Researcher: The target is an EthD domain-containing protein from Hyphomicrobiales: MIKHISFIKRHANVSREEFRKYWEEVHAPLVREALPTLKKYVGNFTIEEDKENNWGLETRGNVLDCDLVVELHFDSIADMHKSMQGPGWLNDKRRASSSTVIDYKVMQMVITEVVDIPLK

The starting antibody Fv, with heavy (HC) and light (LC) chains each numbered sequentially: VH: EVQLVQSGAEVKKPGESLKISCKGSGYTFILFHIGWVRQMPGKGLEWMGVINPIILDTRYSPSFQGQVTISADKSISTAYLQWSSLKASDTAMYYCAREDPYGAPWENDDDREVWGKGTTVTVSS VL: QSVLTQPPSASGTPGQRVTISCSGSSSNIGANDVYWYQQLPGTAPKLFIYRDDERPSGVPDRFSGSKSGTSASLAISGLRSEDEADYYCAADDDSGDRFVFGTGTKVTVL

In silico complex, binder last:
């Protein structure tokens, strides 16, 4: 199980409420249609919290400044490449929907391998 | 019910300015594009341009670039079509239509595309 | 003036099948979804076909769309007097980053 994880900041001209509505109703459906090998699609909207609150952050690093963390799940890197090198993902309309609300200048991404740790 | 309500008919003289409106209701305005279509008397449909209200981005047909201004006010769910100086050749019916944003799939096909009833603009001396 | 070309008219008697062609290019019909609109006299256009061959709810199934290469077609089977209208194809055009309508076809029921 491979995850493509994106850390997304909205454009300054778009409110958080507008961003969430547009992402859920316009952008996410286009992404889902564009990735035929996608197995799971998750959006994690960040929760605003008191930045002065010491939730152990001093021992675990700085709070990441983003609006949304997106997970795209694939069975393998080969499956991920098949979708992301395909005509759906490279489509100008899907790209335009992304650039409308997402600040690509500050977006970061990682590709990860999943290791599940059992809980007792 | 999804509706686009256009402003009333206009009778103008050449050289006058004009701003006509298209108010959306029954849906979330910023999620859809609003396109403008001209139909000259007895002629076909002409796509003039489109606005994306969430960021107020516009696209114009080359035939209309610099000839009209498309704008919107998100706070009142209204799109506009505007001329700074009307010509007799601007006499036409003007429609607004709600367009699919970037081909996004929708659950409700009945609301896929909605048209206003049109605004008649007559420009004569 | 980039347009989709349609015959200016088509006619049939009640019950006949009428087809309307729409000719475009690789930058419009060849690359993008085709739409069809019906315009009854004195009214706004109404969407009858989207995504080349899909019908919105409420559009009779005797209307069907198809696409091949850079051409599209609207077929009206079982022609009725209420089908007398102007019909327009339309598509996005990648070469001009715009939406384009066809020249229009007046369907007459004889």
């Amino acid at each position: 199980m491979i995850k493509h994880i994106s850390f997304i900041k909205r454009h300054a001209n778009v409110s958080r409420e507008e961003f969430r509505k547009y992402w859920e109703e316009v952008h996410a459906p286009l992404v889902r249609e564009a990735l035929p090998t996608l197995k799971k699609y998750v959006g994690n909207f960040t929760i605003e919290e008191d930045k002065e609150n010491n939730w152990g952050l001093e021992t675990r690093g700085n709070v990441l400044d983003c609006d949304l963390v997106v997970e795209l799940h694939f069975d393998s890197i080969a499956d991920m490449h098949k979708s992301m090198q395909g005509p759906g993902w490279l489509n100008d309309k899907r790209r335009a929907s992304s650039s409308t609300v997402i600040d690509y200048k500050v977006m970061q991404m990682v590709i990860t391998e999943v290791v599940d740790i059992p809980l007792k | 019910e999804v509706q686009l309500v256009q402003s009333g008919a206009e009778v103008k003289k050449p050289g006058e300015s004009l701003k006509i409106s298209c108010k959306g209701s029954g849906y979330t305005f910023i999620l859809f594009h609003i396109g403008w279509v001209r139909q000259m008397p007895g002629k076909g449909l002409e796509w003039m341009g489109v606005i994306n209200p969430i960021i107020l981005d516009t696209r114009y047909s080359p035939s209309f670039q610099g000839q009209v201004t498309i704008s919107a006010d998100k706070s009142i769910s209204t799109a506009y079509l505007q001329w700074s100086s009307l010509k007799a050749s601007d006499t036409a019916m003007y429609y607004c239509a709600r367009e699919d944003p970037y081909g996004a799939p929708w659950e409700n096909d009945d609301d896929r595309e909605v048209w206003g009833k049109g605004t008649t603009v007559t420009v004569s001396s | 003036q980039s347009v989709l070309t349609q015959p200016p008219s088509a006619s049939g008697t009640p019950g006949q099948r009428v087809t309307i062609s729409c000719s475009g290019s690789s930058s419009n019909i060849g690359a993008n979804d085709v739409y069809w609109y019906q315009q009854l006299p004195g009214t706004a256009p109404k969407l009858f076909i989207y995504r080349d061959d899909e019908r919105p709810s409420g559009v009779p199934d005797r209307f069907s769309g198809s696409k091949s290469g850079t051409s599209a077609s609207l077929a009206i089977s079982g022609l009725r007097s209420e089908d007398e209208a102007d019909y327009y194809c339309a598509a996005d055009d990648d070469s001009g980053d715009r939406f384009v309508f066809g020249t229009g076809t007046k369907v007459t029921v004889l």

Modeller: All structures and binding outcomes here are computed, not measured.

Researcher: The first step is HC Leu31→Phe + Ile54→Ala. Leu31 rests against target Lys21, Tyr22, Glu25 and Val26, and Ile54 against target Glu18 and Tyr22. True or false: predicted binding weakens.

Modeller: True, by a lot, and no reliable pose emerges. Alanine may leave a gap beside target Tyr22, though either change could be responsible.

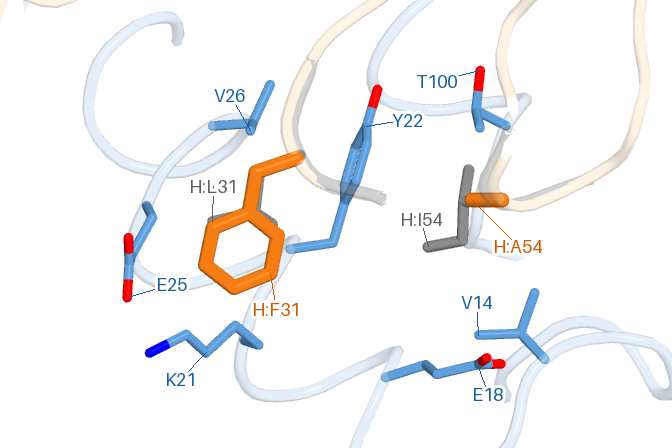
HC Leu31→Phe + Ile54→Ala, overlaid on the starting pose near target Glu18 and Tyr22, with old side chains gray, new ones orange and target residues blue. Each close-up shows one of several predicted models, with close polar atoms joined by dashes; the text counts only contacts that most of the models share.

Researcher: Assume HC Ile30→Tyr + Ile54→Trp, both at positions touching target Glu18. Is binding predicted to drop?

Modeller: Yes, steeply, with no dependable placement. Two large rings may crowd this helix.

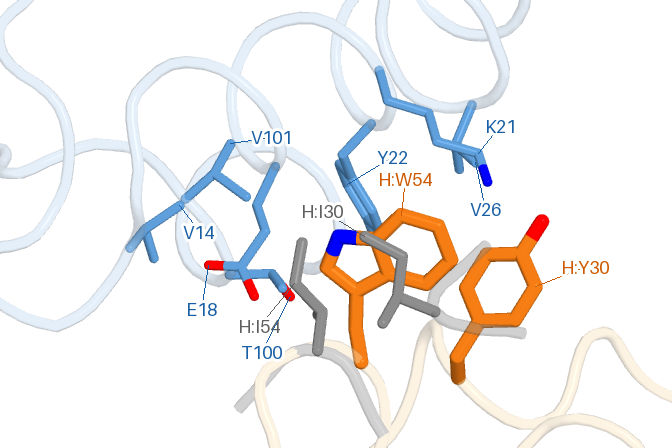
HC Ile30→Tyr + Ile54→Trp near target Glu18, Lys21 and Tyr22.

Researcher: Verdict on HC Ile30→Val + Gly103→Ser? Ile30 meets target Glu18, while Gly103 grazes target Leu30 and Glu33.

Modeller: Detrimental, as predicted. The pose is uncertain, so contacts cannot explain it.

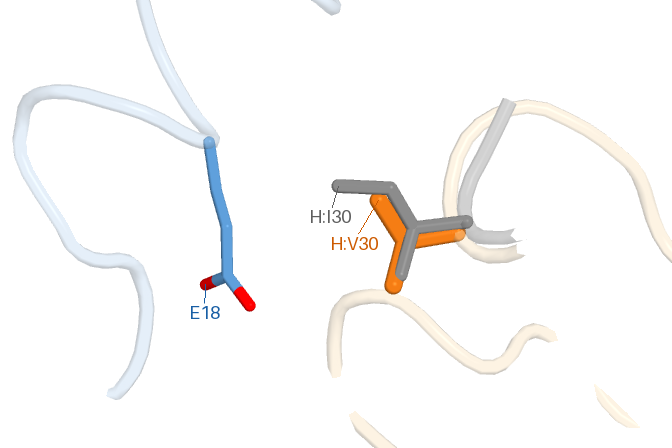
HC Ile30→Val beside target Glu18.

Researcher: Does HC Ile30→Gly + Ile55→Tyr undermine the starting design? These isoleucines contact target Glu18 and Thr100, respectively.

Modeller: Yes, predicted binding falls sharply, without a trustworthy pose. Glycine removes a side chain and tyrosine demands more room; either might hurt.

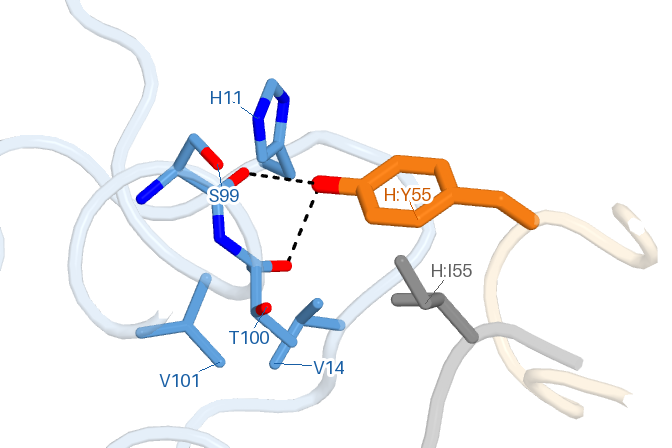
HC Ile55→Tyr near target His11, Val14 and Thr100.

Researcher: Next is HC Leu31→Phe + Ile54→Phe, where both original residues touch target Tyr22. True or false: modelled binding is looser.

Modeller: False, it is predicted to tighten, and this becomes the working design. Phe31 keeps leucine's partners. Phe54 retains target Glu18 and Tyr22 and adds Val14, Phe19 and Thr100. HC Ile55 reaches target His11, HC Leu56 meets target Asn13, and HC Lys74 hydrogen-bonds to that asparagine's backbone, though HC Pro105 leaves target Pro29. Only position 54 differs from the first step, so its ring probably fills a largely hydrophobic hollow that alanine cannot.

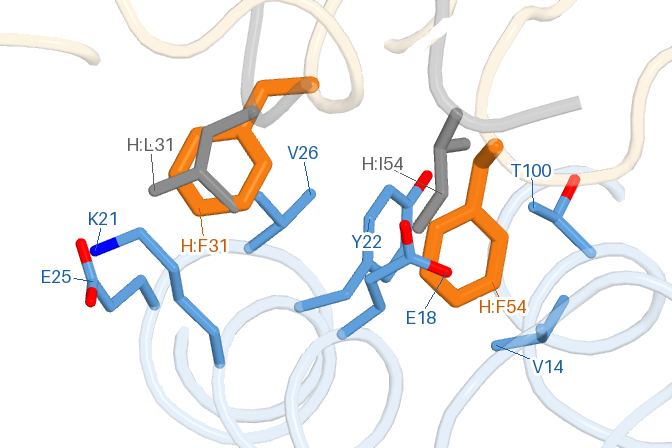
HC Leu31→Phe + Ile54→Phe near target Val14, Tyr22 and Val26.

Researcher: Assume HC Phe54→Gly alone, replacing the ring among target Val14, Glu18, Phe19, Tyr22 and Thr100. Is binding predicted to drop?

Modeller: Yes, drastically, and no convincing pose remains. That suggests the ring is an anchor, although glycine may also loosen the loop.

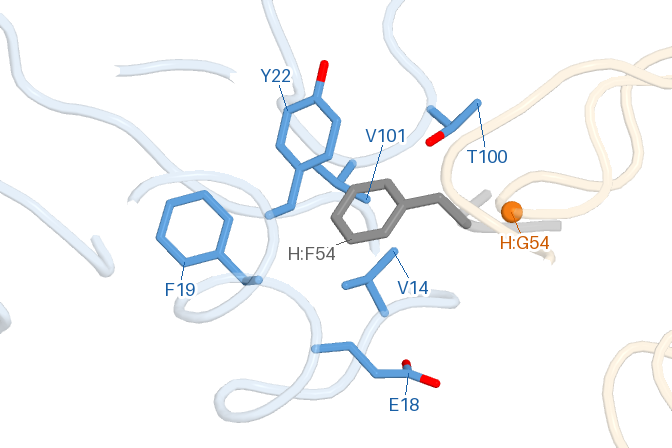
HC Phe54→Gly near target Val14, Phe19 and Tyr22.

Researcher: Verdict on HC Ala104→Arg? The alanine sits against target Leu30.

Modeller: Beneficial in the prediction, so it joins the working design. Arginine only skims target Val26 and Leu30. HC Tyr102 loses its packing with target Tyr22 and its hydrogen bond to target Thr100, while LC Arg51 is no longer close to the like-charged target Lys93. Reduced repulsion might help, but the contacts do not clearly explain the gain.

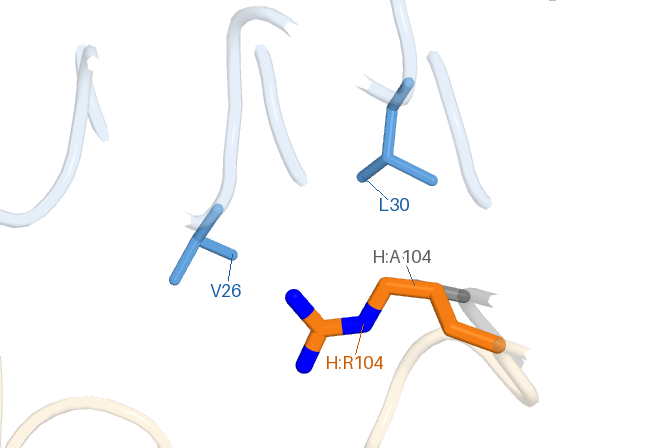
HC Ala104→Arg beside target Val26 and Leu30.

Researcher: Does HC Phe31→Leu + Gly103→Ser undermine the working design? Phe31 lies along target Lys21, Tyr22, Glu25 and Val26; Gly103 now brushes target Lys93.

Modeller: Yes, predicted binding weakens. Serine hydrogen-bonds to target Lys93, but leucine loses target Lys21, and HC Leu56 leaves target Asn13. The smaller leucine may cover the helix less well, although serine also appeared in an earlier losing pair.

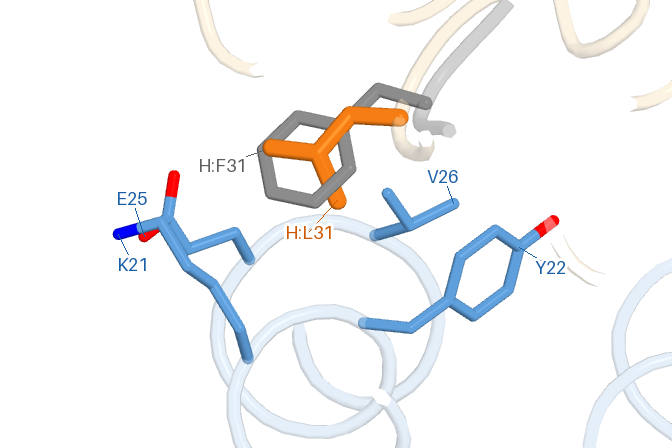
HC Phe31→Leu near target Lys21, Tyr22, Glu25 and Val26.

Researcher: LC Arg98→Glu changes a residue with no persistent target contact. True or false: predicted binding weakens.

Modeller: False, it is predicted to be roughly equal, and the change is not kept. Glutamate finds no lasting partner either, probably why reversing the charge matters little.

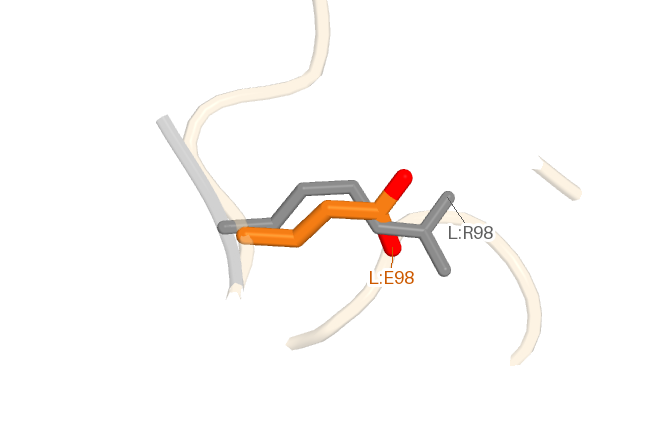
LC Arg98→Glu, with no target residue near enough to draw.

Researcher: Assume HC Phe54→Leu + LC Asp33→Asn. Phe54 occupies the hollow by target Phe19, and Asp33 has no stable target partner. Is binding predicted to drop?

Modeller: Yes. Leucine keeps target Val14, Glu18 and Tyr22 but misses Phe19 and Thr100, while asparagine just grazes target Lys93. HC Asn52 gains a hydrogen bond to target Thr100, but incomplete filling of the hollow plausibly outweighs it.

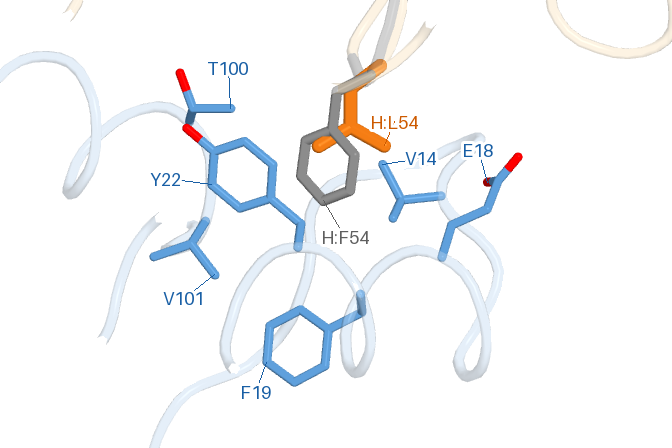
HC Phe54→Leu near target Val14, Phe19 and Thr100.

Researcher: Verdict on HC Phe31→Leu + Phe54→Leu, replacing both rings around target Tyr22?

Modeller: Detrimental, by prediction. Leu31 again misses target Lys21, and Leu54 holds only target Val14 and Tyr22. Leucine preserves hydrophobicity but apparently lacks the reach of a broad, flat ring.

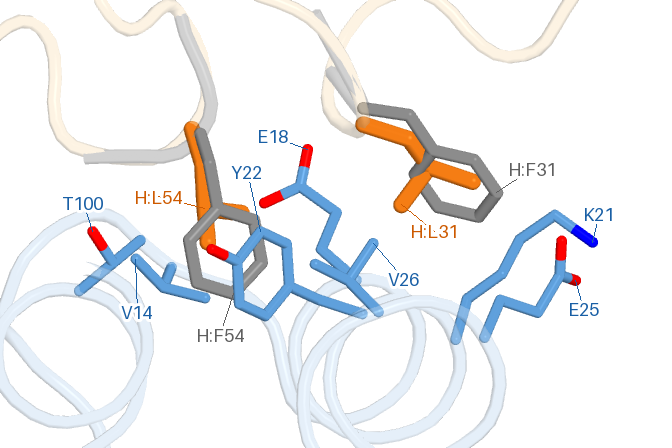
HC Phe31→Leu + Phe54→Leu near target Val14, Lys21 and Tyr22.

Researcher: Does HC Phe54→Trp + Gly103→Glu undermine the working design? Phe54 reaches target Phe19 and Thr100; Gly103 lightly touches target Lys93.

Modeller: Yes, the predicted loss is large. Glutamate forms a salt bridge with target Lys93. Tryptophan hydrogen-bonds to target Glu18 and reaches Val101, but loses Phe19 and Thr100. HC Ile55 and Leu56 also leave target His11 and Asn13, suggesting that the larger ring displaces its loop, though glutamate may share the blame.

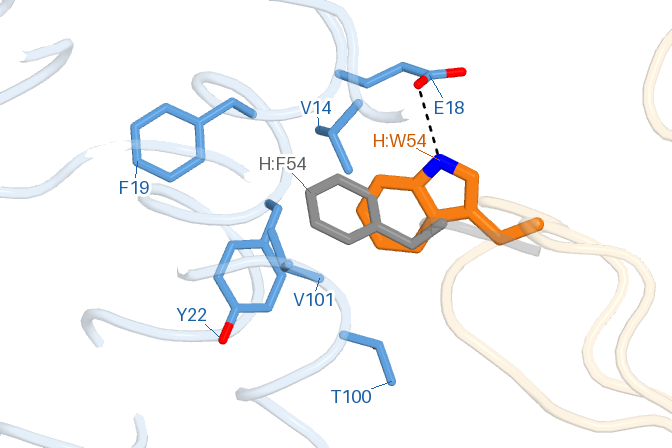
HC Phe54→Trp near target Glu18, Phe19 and Val101.

Researcher: Consider HC Ile55→Phe + Tyr102→Trp. Ile55 contacts target His11 and Thr100. Tyr102 hydrogen-bonds to target Tyr22 and nestles among Val26, Leu30, Lys93, Ala96 and Ser97. True or false: predicted binding weakens.

Modeller: True, greatly, and the pose is unresolved. Either enlarged side chain could overfill its site.

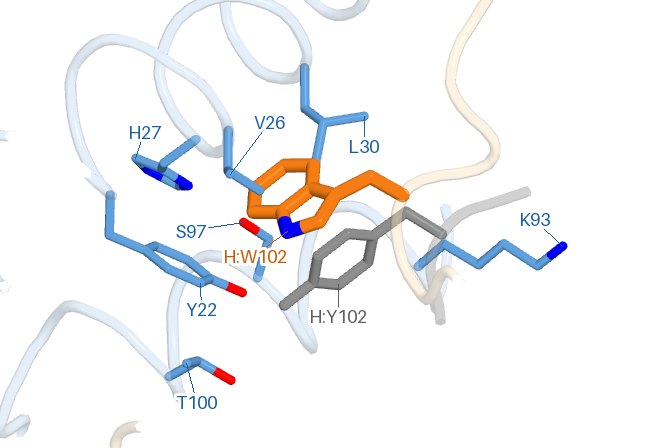
HC Tyr102→Trp, overlaid on the earlier pose near target Tyr22, Leu30 and Ser97.

Researcher: Assume HC Leu56→Ser + Tyr102→Trp. Leu56 leans on target Asn13, and Tyr102 sits between target helices. Is binding predicted to drop?

Modeller: Yes, though less than in the previous step. Tryptophan keeps a hydrogen bond to target Tyr22 but loses Val26 and Lys93, and serine scarcely reaches target Asn13. Both changes give up packing, so either could account for it.

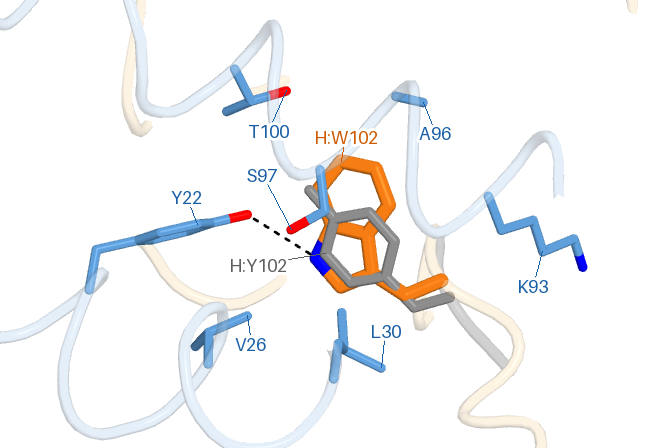
HC Tyr102→Trp near target Tyr22, Val26 and Lys93.

Researcher: Verdict on HC Phe31→Ala + Phe54→Trp? Both phenylalanines contact target Tyr22 and its neighbours.

Modeller: Strongly detrimental in the prediction, with no credible pose. Alanine probably uncovers the helix, and every variant with Trp54 has fared much worse, though always alongside another change.

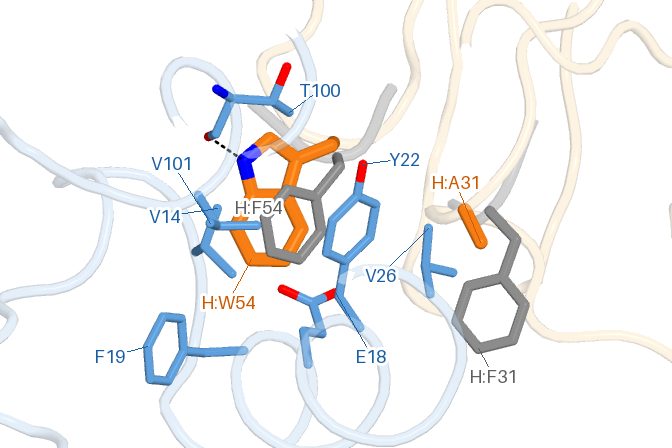
HC Phe31→Ala + Phe54→Trp near target Phe19, Tyr22 and Val26.

Researcher: Does HC Gly103→Asp + Asp110→Ser undermine the working design? Gly103 skims target Lys93, and Asp110 makes no lasting target contact.

Modeller: No, it builds on it: predicted binding rises, and both changes are kept. Aspartate lies against target Lys93 and forms a salt bridge, while Ser110 stays out of contact. HC Tyr102 regains its hydrogen bond to target Thr100, and HC Arg104 settles against target Val26. Charge pairing is a plausible reason, but neither change is isolated, and Glu103 made that bridge in a losing variant.

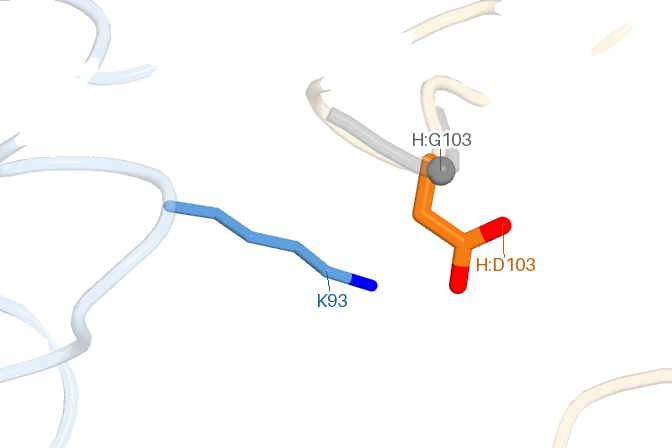
HC Gly103→Asp beside target Lys93.

Researcher: Which design is best overall?

Modeller: This one, carrying HC Leu31→Phe + Ile54→Phe + Gly103→Asp + Ala104→Arg + Asp110→Ser. It has a confident modelled interface and is predicted to bind far better than the start: VH: EVQLVQSGAEVKKPGESLKISCKGSGYTFIFFHIGWVRQMPGKGLEWMGVINPFILDTRYSPSFQGQVTISADKSISTAYLQWSSLKASDTAMYYCAREDPYDRPWENDSDREVWGKGTTVTVSS VL: QSVLTQPPSASGTPGQRVTISCSGSSSNIGANDVYWYQQLPGTAPKLFIYRDDERPSGVPDRFSGSKSGTSASLAISGLRSEDEADYYCAADDDSGDRFVFGTGTKVTVL

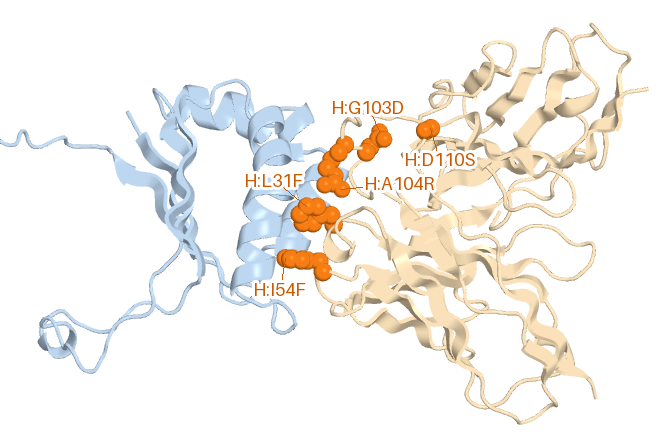
The final complex, with the target pale blue, the binder pale orange and changed side chains as orange spheres.

Researcher: What does this target want from a binder?

Modeller: The predictions favor heavy-chain aromatic rings around target Tyr22. The evidence is firmest for phenylalanine at HC 54, among target Val14, Glu18, Phe19, Thr100 and Val101. They also favor phenylalanine at HC 31 along the helix, and tyrosine at HC 102, hydrogen-bonding to target Tyr22 and Thr100.

Around that core, the favored design keeps aliphatic side chains at HC 30, 55 and 56, and pairs charges: HC Lys74 with target Glu18, and HC Asp103 with target Lys93. Arginine is preferred to alanine at HC 104, for unclear reasons.

The predictions argue against shrinking HC 54 and, from paired changes only, against shrinking HC 31, tryptophan at HC 54 or 102, and rings at HC 55. New hydrogen bonds or salt bridges do not appear to make up for lost packing at the core.